The target, a thioesterase family protein from Geomonas sp., poses a mixed chemical problem. Its site sets valines, alanines, a proline and a methionine beside loops bearing arginines and small polar residues, so a binder has to cover greasy surface while accommodating charge and exposed backbone. The binder here is a nanobody, numbered sequentially along its chain. Every structure and every effect on binding described below is computed, not measured.

Target sequence: LSVADMHNAGIIFPVVSIHINYRAPARLDDLLEVETTIVEVRNSAFVAGQRVIRKEDGKLLVEAKVTLACVGEGMKARRLPPELKDLLTSELPTTW

Starting nanobody: QVQLQESGGGLVQAGGSLRLSCAVSGSFSRIIIMDWYRQAPGKQRELVASLFSLGYTIYADSVKGRFTITRDNAKNTVYLQMNSLKPEDTAVYYCHALDYDESEDDDIYDYWGQGTQVTVSS

Co-folded model of the target and the binder:
Amino acid sequence: LSVADMHNAGIIFPVVSIHINYRAPARLDDLLEVETTIVEVRNSAFVAGQRVIRKEDGKLLVEAKVTLACVGEGMKARRLPPELKDLLTSELPTTW
Amino acid sequence: QVQLQESGGGLVQAGGSLRLSCAVSGSFSRIIIMDWYRQAPGKQRELVASLFSLGYTIYADSVKGRFTITRDNAKNTVYLQMNSLKPEDTAVYYCHALDYDESEDDDIYDYWGQGTQVTVSS
């Protein structure tokens, strides 16, 4: 499942909220990697965890939780498509 | 429940300007999108401008460069500044909002104002 697949279905994900922790500063010319994980899946939204990591030494620079709402074509309210909800749920950590 | 109250419509000559206001009141959780739509007689309602909670904006091609959507967070009010008005802009303008309810239901609800008439004479 990809961003292109969701875009082709006319679905957009406006941000509801962001919670950010700044752990360390980036340096000029650092090469950065963004890692995204799924933290929580709701009826009409999900929460992604995002981490910005310096590739050179693996240092965590920024971590965030972003809540994204599912909005359909024409700015219409909608719930997560069942197929997407199942996929996101399968990406949740299996700590339980 | 959310209530949307538009104001600022009226009659104006082509080339003129108007500013529409949409005041948001009532009980809401997290409004994620505020929009302006318009509907001319015999036509379908069309999106004019959108303002996302983090400030991103979208405009219909027909109004880009002439209309500006803004928000006053202290007043819970969204504005549509309409410049260089054309007769083709004549329509009823509607305020629309999407509210994300972070309660147990975790659903998105949409709300509409009653509309305000804008008439542009040549």
């Amino acid at each position: 499942l990809s961003v292109a697949d969701m875009h082709n279905a006319g679905i957009i994900f406006p941000v509801v909220s962001i919670h950010i922790n700044y752990r360390a500063p980036a340096r000029l010319d650092d090469l950065l990697e963004v890692e995204t994980t799924i933290v929580e899946v709701r009826n009409s939204a999900f929460v992604a965890g995002q981490r910005v990591i310096r590739k050179e030494d693996g240092k965590l620079l920024v971590e965030a939780k972003v809540t994204l709402a599912c909005v359909g074509e024409g700015m219409k309210a909608r719930r997560l498509p069942p197929e997407l909800k199942d996929l996101l749920t399968s990406e949740l950590p299996t700590t339980w | 429940q959310v209530q949307l109250q538009e104001s600022g419509g009226g009659l104006v000559q082509a080339g003129g300007s108007l500013r529409l206001s949409c005041a948001v009141s009532g009980s809401f959780s997290r409004i994620i999108i505020m929009d302006w739509y318009r509907q001319a007689p015999g036509k379908q309602r069309e999106l004019v401008a959108s303002l996302f909670s983090l400030g991103y904006t979208i405009y219909a091609d027909s109004v880009k460069g002439r209309f500006t959507i803004t928000r006053d967070n202290a007043k819970n009010t969204v504005y549509l500044q309409m410049n260089s008005l054309k007769p083709e802009d004549t329509a009823v303008y509607y305020c629309h909002a999407l509210d994300y309810d972070e309660s147990e239901d975790d659903d998105i609800y949409d709300y509409w104002g009653q509309g305000t008439q804008v008439t542009v004479s040549s």

At the outset, the nanobody's CDR1 and CDR2 lie over the target's Pro14, Val15 and Val16, while CDR3 runs along target residues Arg42 to Ser44 and reaches Arg79.

## Round 1: positions 35 and 54

With aspartate 35 to serine and leucine 54 to methionine, the binder's predicted hold tightens. Position 35 in CDR1 only grazes target Met75 with either side chain, and Met54 in CDR2 touches target Val15 less than leucine did. Elsewhere, hydrogen bonds to the target backbone are lost at Val15 and Val16 and gained at Ala77. Removing a charge beside methionine may help, but the contacts give no clear explanation. Both substitutions enter the baseline, the best design so far.

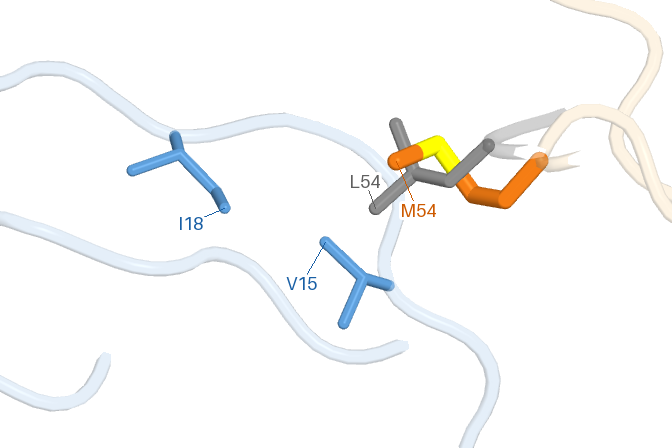
Leucine 54 to methionine near target Val15 and Ile18, with the old side chain gray, the new one orange and target residues blue. These views use one predicted model apiece and draw its polar contacts as dashes; the discussion ignores those that don't recur across predictions.

## Round 2: positions 30, 53 and 107

One would expect arginine 30 to isoleucine, serine 53 to lysine and aspartate 107 to glutamate to bind more tightly than the baseline. Ile30 keeps the contact with target Val16, now without a charge, and Lys53 hydrogen-bonds to that valine's backbone. The longer Glu107 retains the bond to target Ser44 and the salt bridge to Arg79, and also lies against the arginine. Any of these could contribute, and all are carried forward.

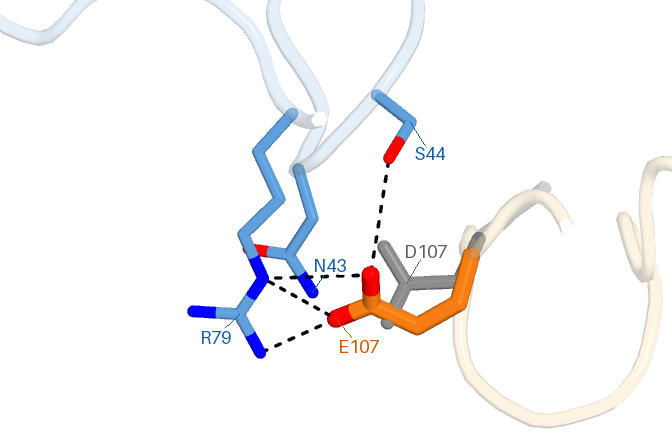
Aspartate 107 to glutamate, with target Asn43, Ser44 and Arg79.

## Round 3: positions 33, 50 and 107

Next come isoleucine 33 to leucine, serine 50 to threonine and glutamate 107 to threonine, and predicted affinity is about maintained. Leu33 trades target Pro14 for Met75, which Thr50 also meets, while Thr107 gives up the salt bridge to target Arg79. Gains may offset losses, or that bridge may matter little. The baseline stands.

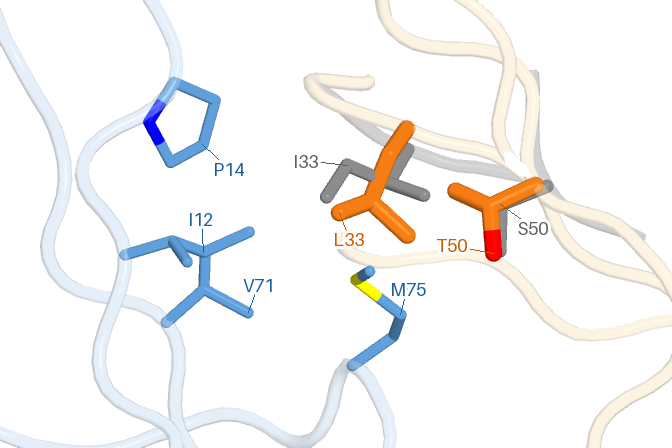
Isoleucine 33 to leucine and serine 50 to threonine, with target Ile12, Pro14, Val71 and Met75.

## Round 4: position 110

With aspartate 110 to threonine, the modelled grip tightens. Threonine loses the hydrogen bond to the backbone of target Ala77, and the binder's Leu98 leaves target Lys76 and Ala77. In exchange, binder Ile33 gains target Met75 and binder Asp106 settles against target Asn43. Perhaps the aspartate cost more to strip of water than its bond repaid. Thr110 joins the baseline.

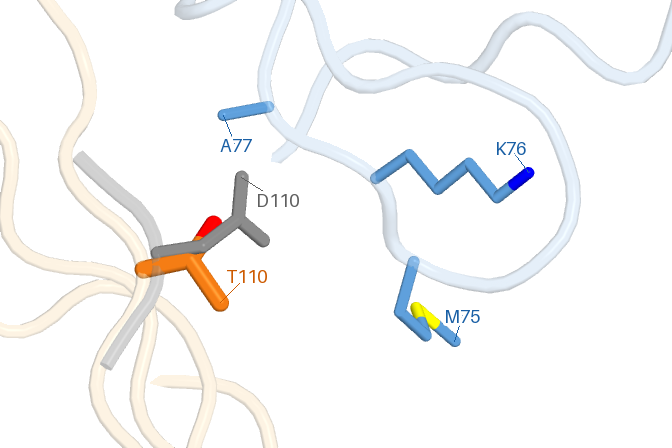
Aspartate 110 to threonine beside target Met75, Lys76 and Ala77.

## Round 5: position 102

Glutamate 102 to lysine is expected to bind more weakly than the baseline. This CDR3 glutamate forms a salt bridge with target Arg42. Lysine still lies against the arginine but brings like charges together, the probable source of the penalty. Glu102 stays.

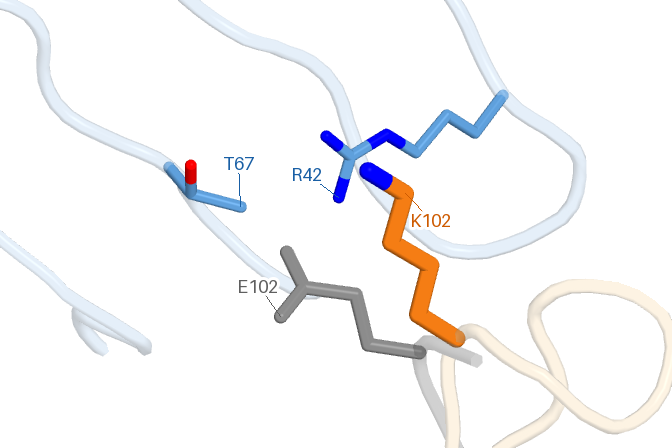
Glutamate 102 to lysine, with target Arg42 and Thr67.

## Round 6: position 32

For isoleucine 32 to tyrosine, predicted affinity falls sharply. Ile32 in CDR1 rests on target Val16, whereas the tyrosine variant cannot be placed reliably on the target. The likeliest reading is that this spot suits a compact aliphatic group and has no room for a phenol ring. Ile32 is retained.

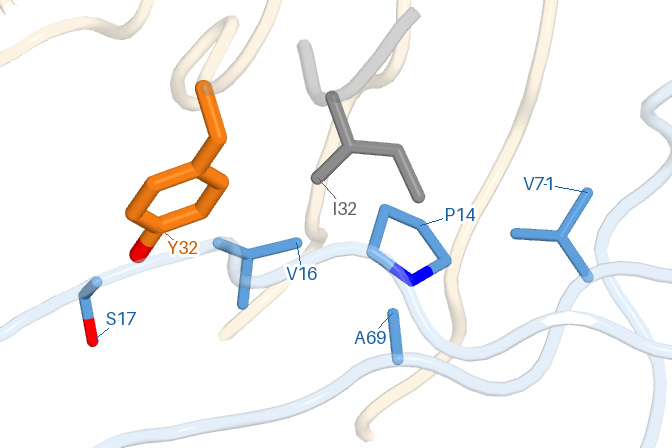
Isoleucine 32 to tyrosine among target Pro14, Val16, Ser17, Ala69 and Val71.

## Round 7: positions 33 and 108

With isoleucine 33 to tyrosine and isoleucine 108 to threonine, the predicted hold loosens greatly, and no dependable pose emerges. Ile33 had fitted against target Pro14, Val71 and Met75, and Ile108 against target Ser44 and Ala77. Crowding at the first position or lost hydrophobic cover at the second could be responsible. Neither is kept.

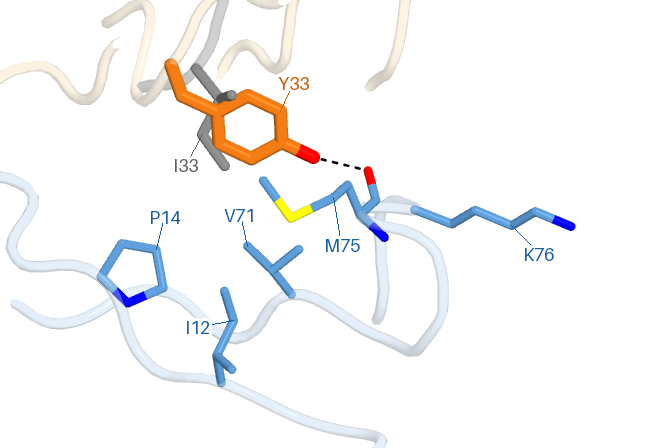
Isoleucine 33 to tyrosine, with target Ile12, Pro14, Val71, Met75 and Lys76.

## Round 8: positions 30, 108 and 110

One would expect isoleucine 30 to aspartate, isoleucine 108 to threonine and threonine 110 to serine to bind far more weakly. Asp30 all but leaves target Val16, Thr108 keeps target Ala77 but loses Ser44, and Ser110 remains peripheral. Thr108 has now appeared in two poor variants, though never alone, and a carboxylate beside valine is equally suspect. The baseline is unchanged.

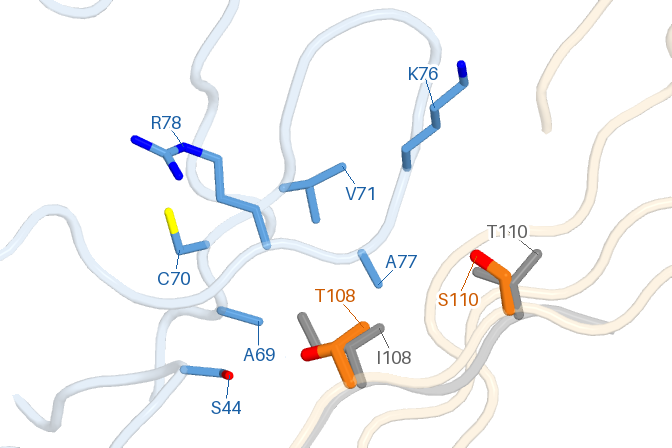
Isoleucine 108 to threonine and threonine 110 to serine, with target Ser44, Val71, Ala77 and their neighbors.

## Round 9: positions 33, 58 and 100

Isoleucine 33 to arginine, isoleucine 58 to aspartate and tyrosine 100 to arginine sharply worsen predicted affinity. The pose is too uncertain to read. Tyr100 had covered target Val16 and Ala45 while hydrogen-bonding to Arg42, so an arginine there could be repelled. Arg33 would bring charge into a greasy patch, while Ile58 only brushed target Met75. All are dropped.

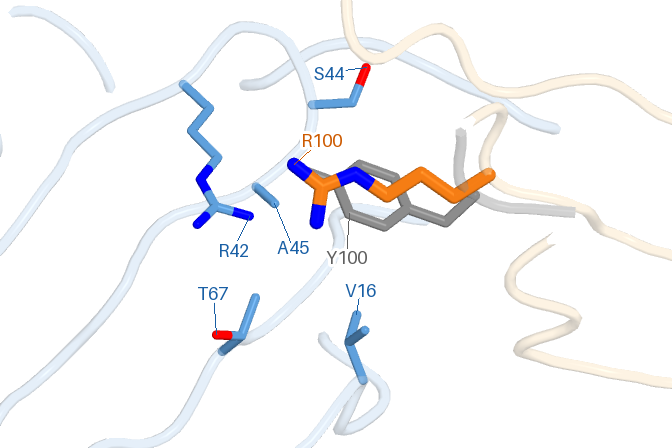
Tyrosine 100 to arginine, laid onto the earlier design's pose, with target Val16, Arg42 and Ala45.

## Round 10: positions 33, 50 and 106

With isoleucine 33 to leucine, serine 50 to arginine and aspartate 106 to lysine, the computed hold is much looser. Lys106 sits against target Arg42 and loses the hydrogen bonds to Asn43 and Ser44. Arg50 meets target Met75, while the binder's Phe52 loses that contact and Leu33 only skims it. Since leucine was tolerated in round 3, suspicion falls on the new positive charges. The baseline stands.

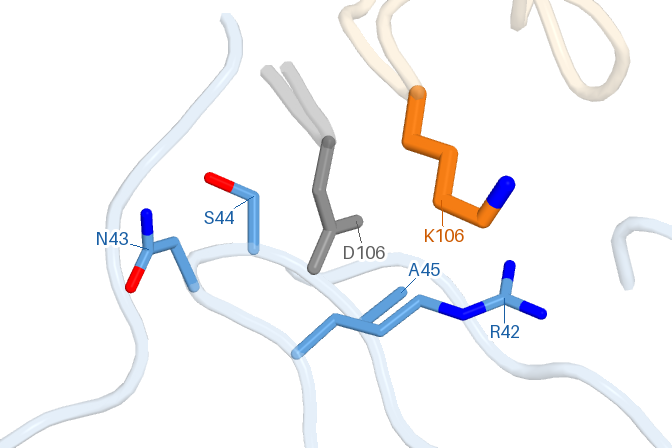
Aspartate 106 to lysine beside target Arg42, Asn43, Ser44 and Ala45.

## Round 11: positions 53 and 100

Lysine 53 to tryptophan with tyrosine 100 to leucine is expected to bind far more weakly, and the model finds no trustworthy arrangement. Leucine is greasy but cannot replace the tyrosine's hydrogen bond to target Arg42. Tryptophan may be too bulky where lysine reached the backbone of target Val16. Neither is adopted.

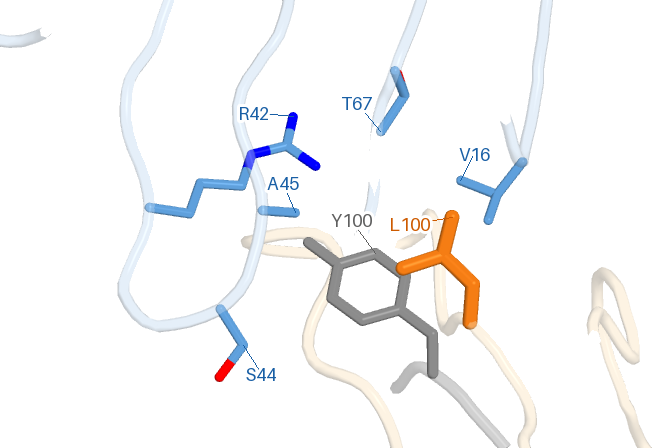
Tyrosine 100 to leucine, with target Val16, Arg42, Ser44, Ala45 and Thr67.

## Round 12: positions 98 and 107

For leucine 98 to phenylalanine and glutamate 107 to asparagine, predicted affinity drops steeply. Phe98 extends beyond target Val71 to Met75, Lys76 and Ala77, and Asn107 reduces the salt bridge with target Arg79 to a hydrogen bond. Round 3 lost that bridge without net harm, hinting that the ring's extra contacts represent crowding. Both are discarded.

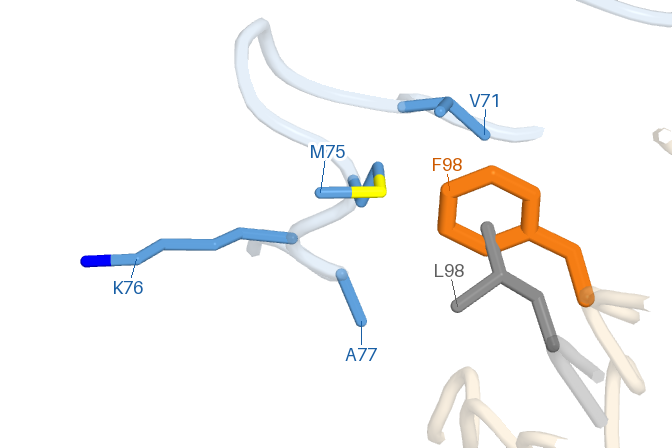
Leucine 98 to phenylalanine, with target Val71, Met75, Lys76 and Ala77.

## Round 13: positions 32, 58 and 110

With isoleucine 32 to tyrosine, isoleucine 58 to valine and threonine 110 to valine, the predicted hold weakens drastically and the pose is unresolved. Tyr32 did this by itself, so we learn little about the valines, which replace residues only grazing target Met75 and Ala77. The baseline stays.

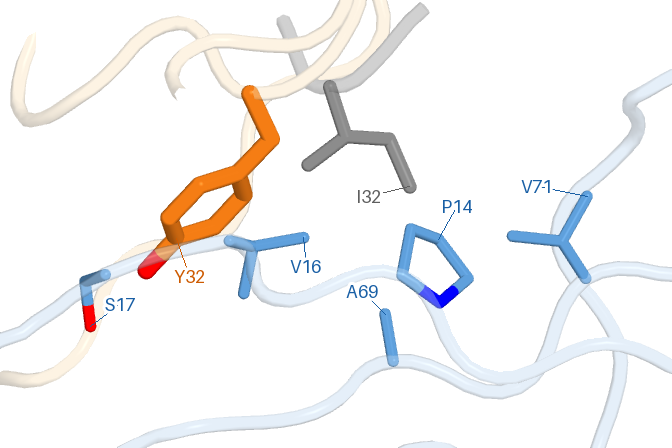
Isoleucine 32 to tyrosine, with target Pro14, Val16, Ser17, Ala69 and Val71.

## Round 14: positions 32, 35 and 105

One would expect isoleucine 32 to tyrosine, serine 35 to aspartate and aspartate 105 to leucine to bind much more weakly. Again there is no credible pose, and Tyr32 is sufficient explanation. That masks any cost of restoring Asp35 or of replacing Asp105, whose backbone bonds to target Asn43. Nothing is carried forward.

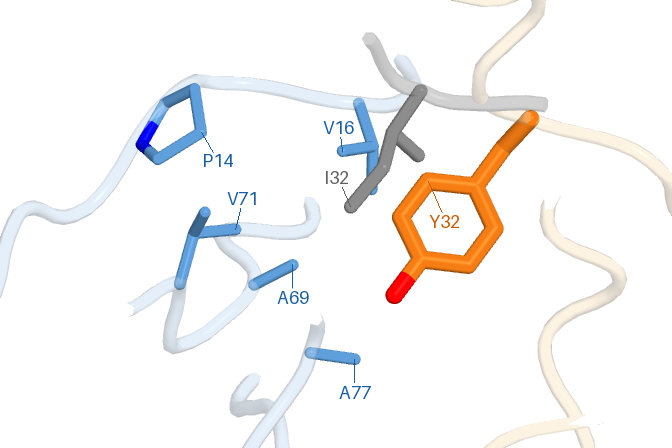
Isoleucine 32 to tyrosine, with target Pro14, Val16, Ala69, Val71 and Ala77.

## Round 15: position 58

Isoleucine 58 to lysine leaves predicted affinity about where it was. Either side chain makes only glancing contact with target Met75, suggesting a rim position where a charge can stay in water. The baseline keeps Ile58.

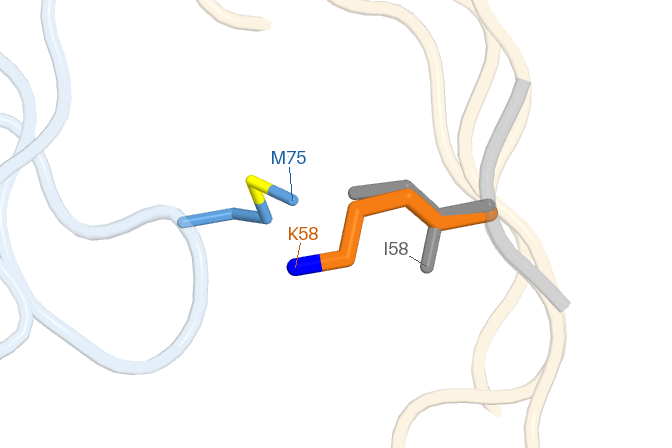
Isoleucine 58 to lysine near target Met75.

## Round 16: positions 53 and 102

With lysine 53 to arginine and glutamate 102 to aspartate, the modelled hold is essentially unchanged. Arg53 keeps the hydrogen bond to the backbone of target Val16 and also leans on that residue. The shorter Asp102 loses the salt bridge to target Arg42. Unless Arg53 compensates, avoiding repulsion at 102 seems to matter more than making the bridge. The baseline stands.

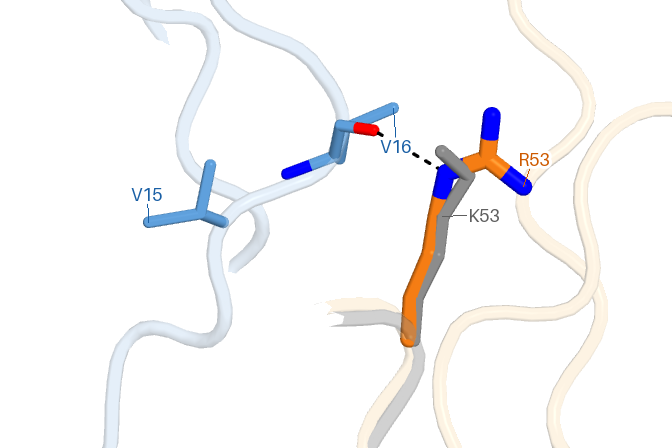
Lysine 53 to arginine beside target Val15 and Val16.

## Round 17: positions 30 and 100

Isoleucine 30 to phenylalanine with tyrosine 100 to serine is expected to bind far more weakly, with no convincing pose. Serine keeps a hydroxyl but lacks the ring that covered target Val16 and Ala45 and carried that hydroxyl to Arg42. Phe30 may also crowd the valine. Neither survives.

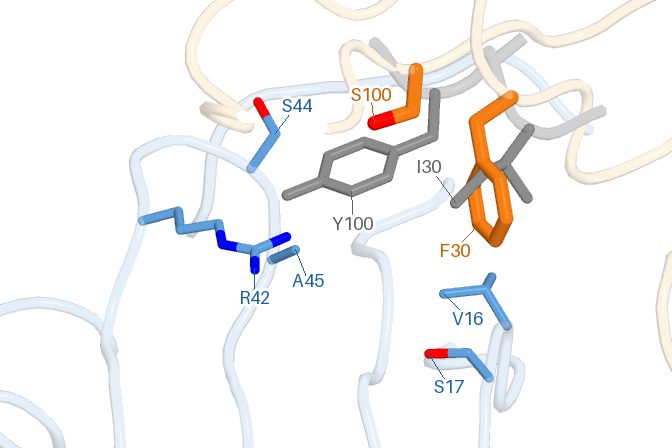
Tyrosine 100 to serine and isoleucine 30 to phenylalanine, with target Val16, Arg42 and Ala45.

## Round 18: positions 30 and 53

For isoleucine 30 to valine and lysine 53 to leucine, predicted affinity roughly holds. Val30 still rests on target Val16, and Leu53 exchanges the backbone hydrogen bond for nonpolar contact with the same residue. Position 53 apparently needs no positive charge. The baseline is retained.

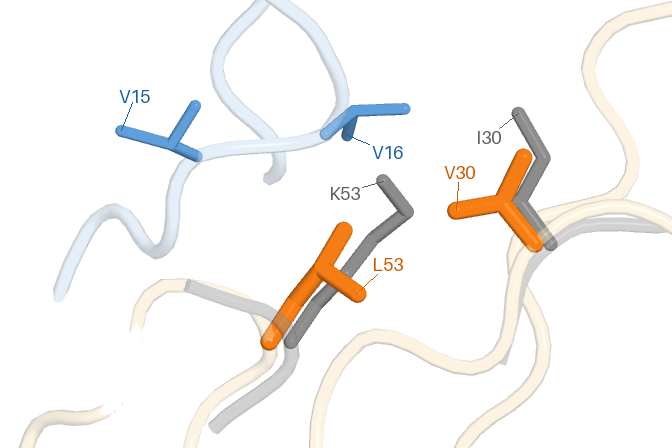
Lysine 53 to leucine and isoleucine 30 to valine beside target Val15 and Val16.

## Round 19: positions 98 and 100

With leucine 98 to arginine and tyrosine 100 to glutamate, the predicted hold loosens severely and the placement becomes unreliable. Both put charge where hydrophobic groups had covered target Val71, Val16 and Ala45. Any attraction between Glu100 and target Arg42 appears insufficient to make up for that. Neither is kept.

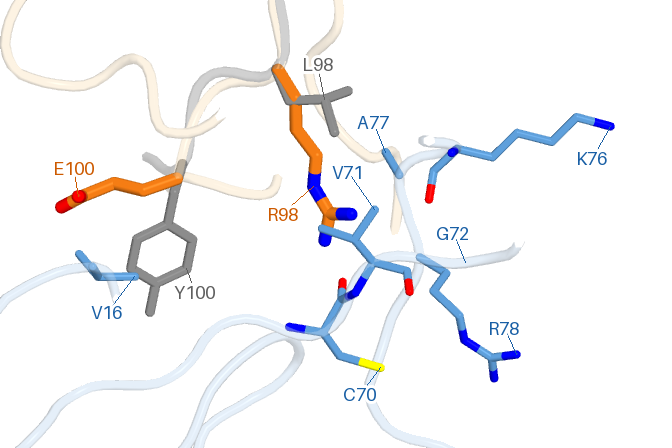
Leucine 98 to arginine and tyrosine 100 to glutamate, laid onto the earlier design's pose, with target Val16, Val71 and Ala77.

## The resulting design and the target's preferences

The best design is the round 4 baseline, carrying Ile30, Ser35, Lys53, Met54, Glu107 and Thr110. It is predicted to bind far better than the starting nanobody, although its interface is modelled with only moderate confidence.

Final nanobody: QVQLQESGGGLVQAGGSLRLSCAVSGSFSIIIIMSWYRQAPGKQRELVASLFKMGYTIYADSVKGRFTITRDNAKNTVYLQMNSLKPEDTAVYYCHALDYDESEDDEIYTYWGQGTQVTVSS

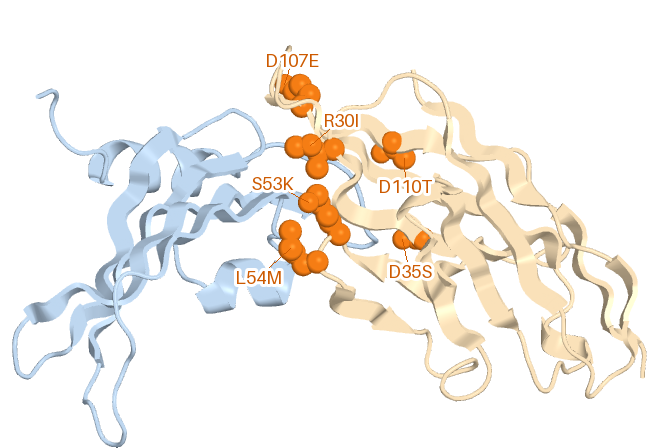
The final complex, with the target pale blue, the binder pale orange and side chains that differ from the start as orange spheres.

The predictions favor compact aliphatic side chains at binder positions 30, 32, 33 and 98, covering target Pro14, Val16, Val71 and Met75. Binder Phe52 and Ile108 extend that cover, and framework Tyr37 bonds to the backbone of target Gly74. Tyr100 looks worth preserving for its combination of ring and hydroxyl, though it was never changed alone.

Along target Arg42 to Ser44 and Arg79, the favored CDR3 is acidic, with Asp106 making hydrogen bonds and glutamates at 102 and 107, although neither salt bridge appears indispensable. Neutral threonine is preferred to aspartate at 110, and positions 53 and 58 allow some variety. The clearest things to avoid are tyrosine at 32 and positive charge facing target Arg42. Less directly, the predictions argue against larger rings or new charges on the hydrophobic patch.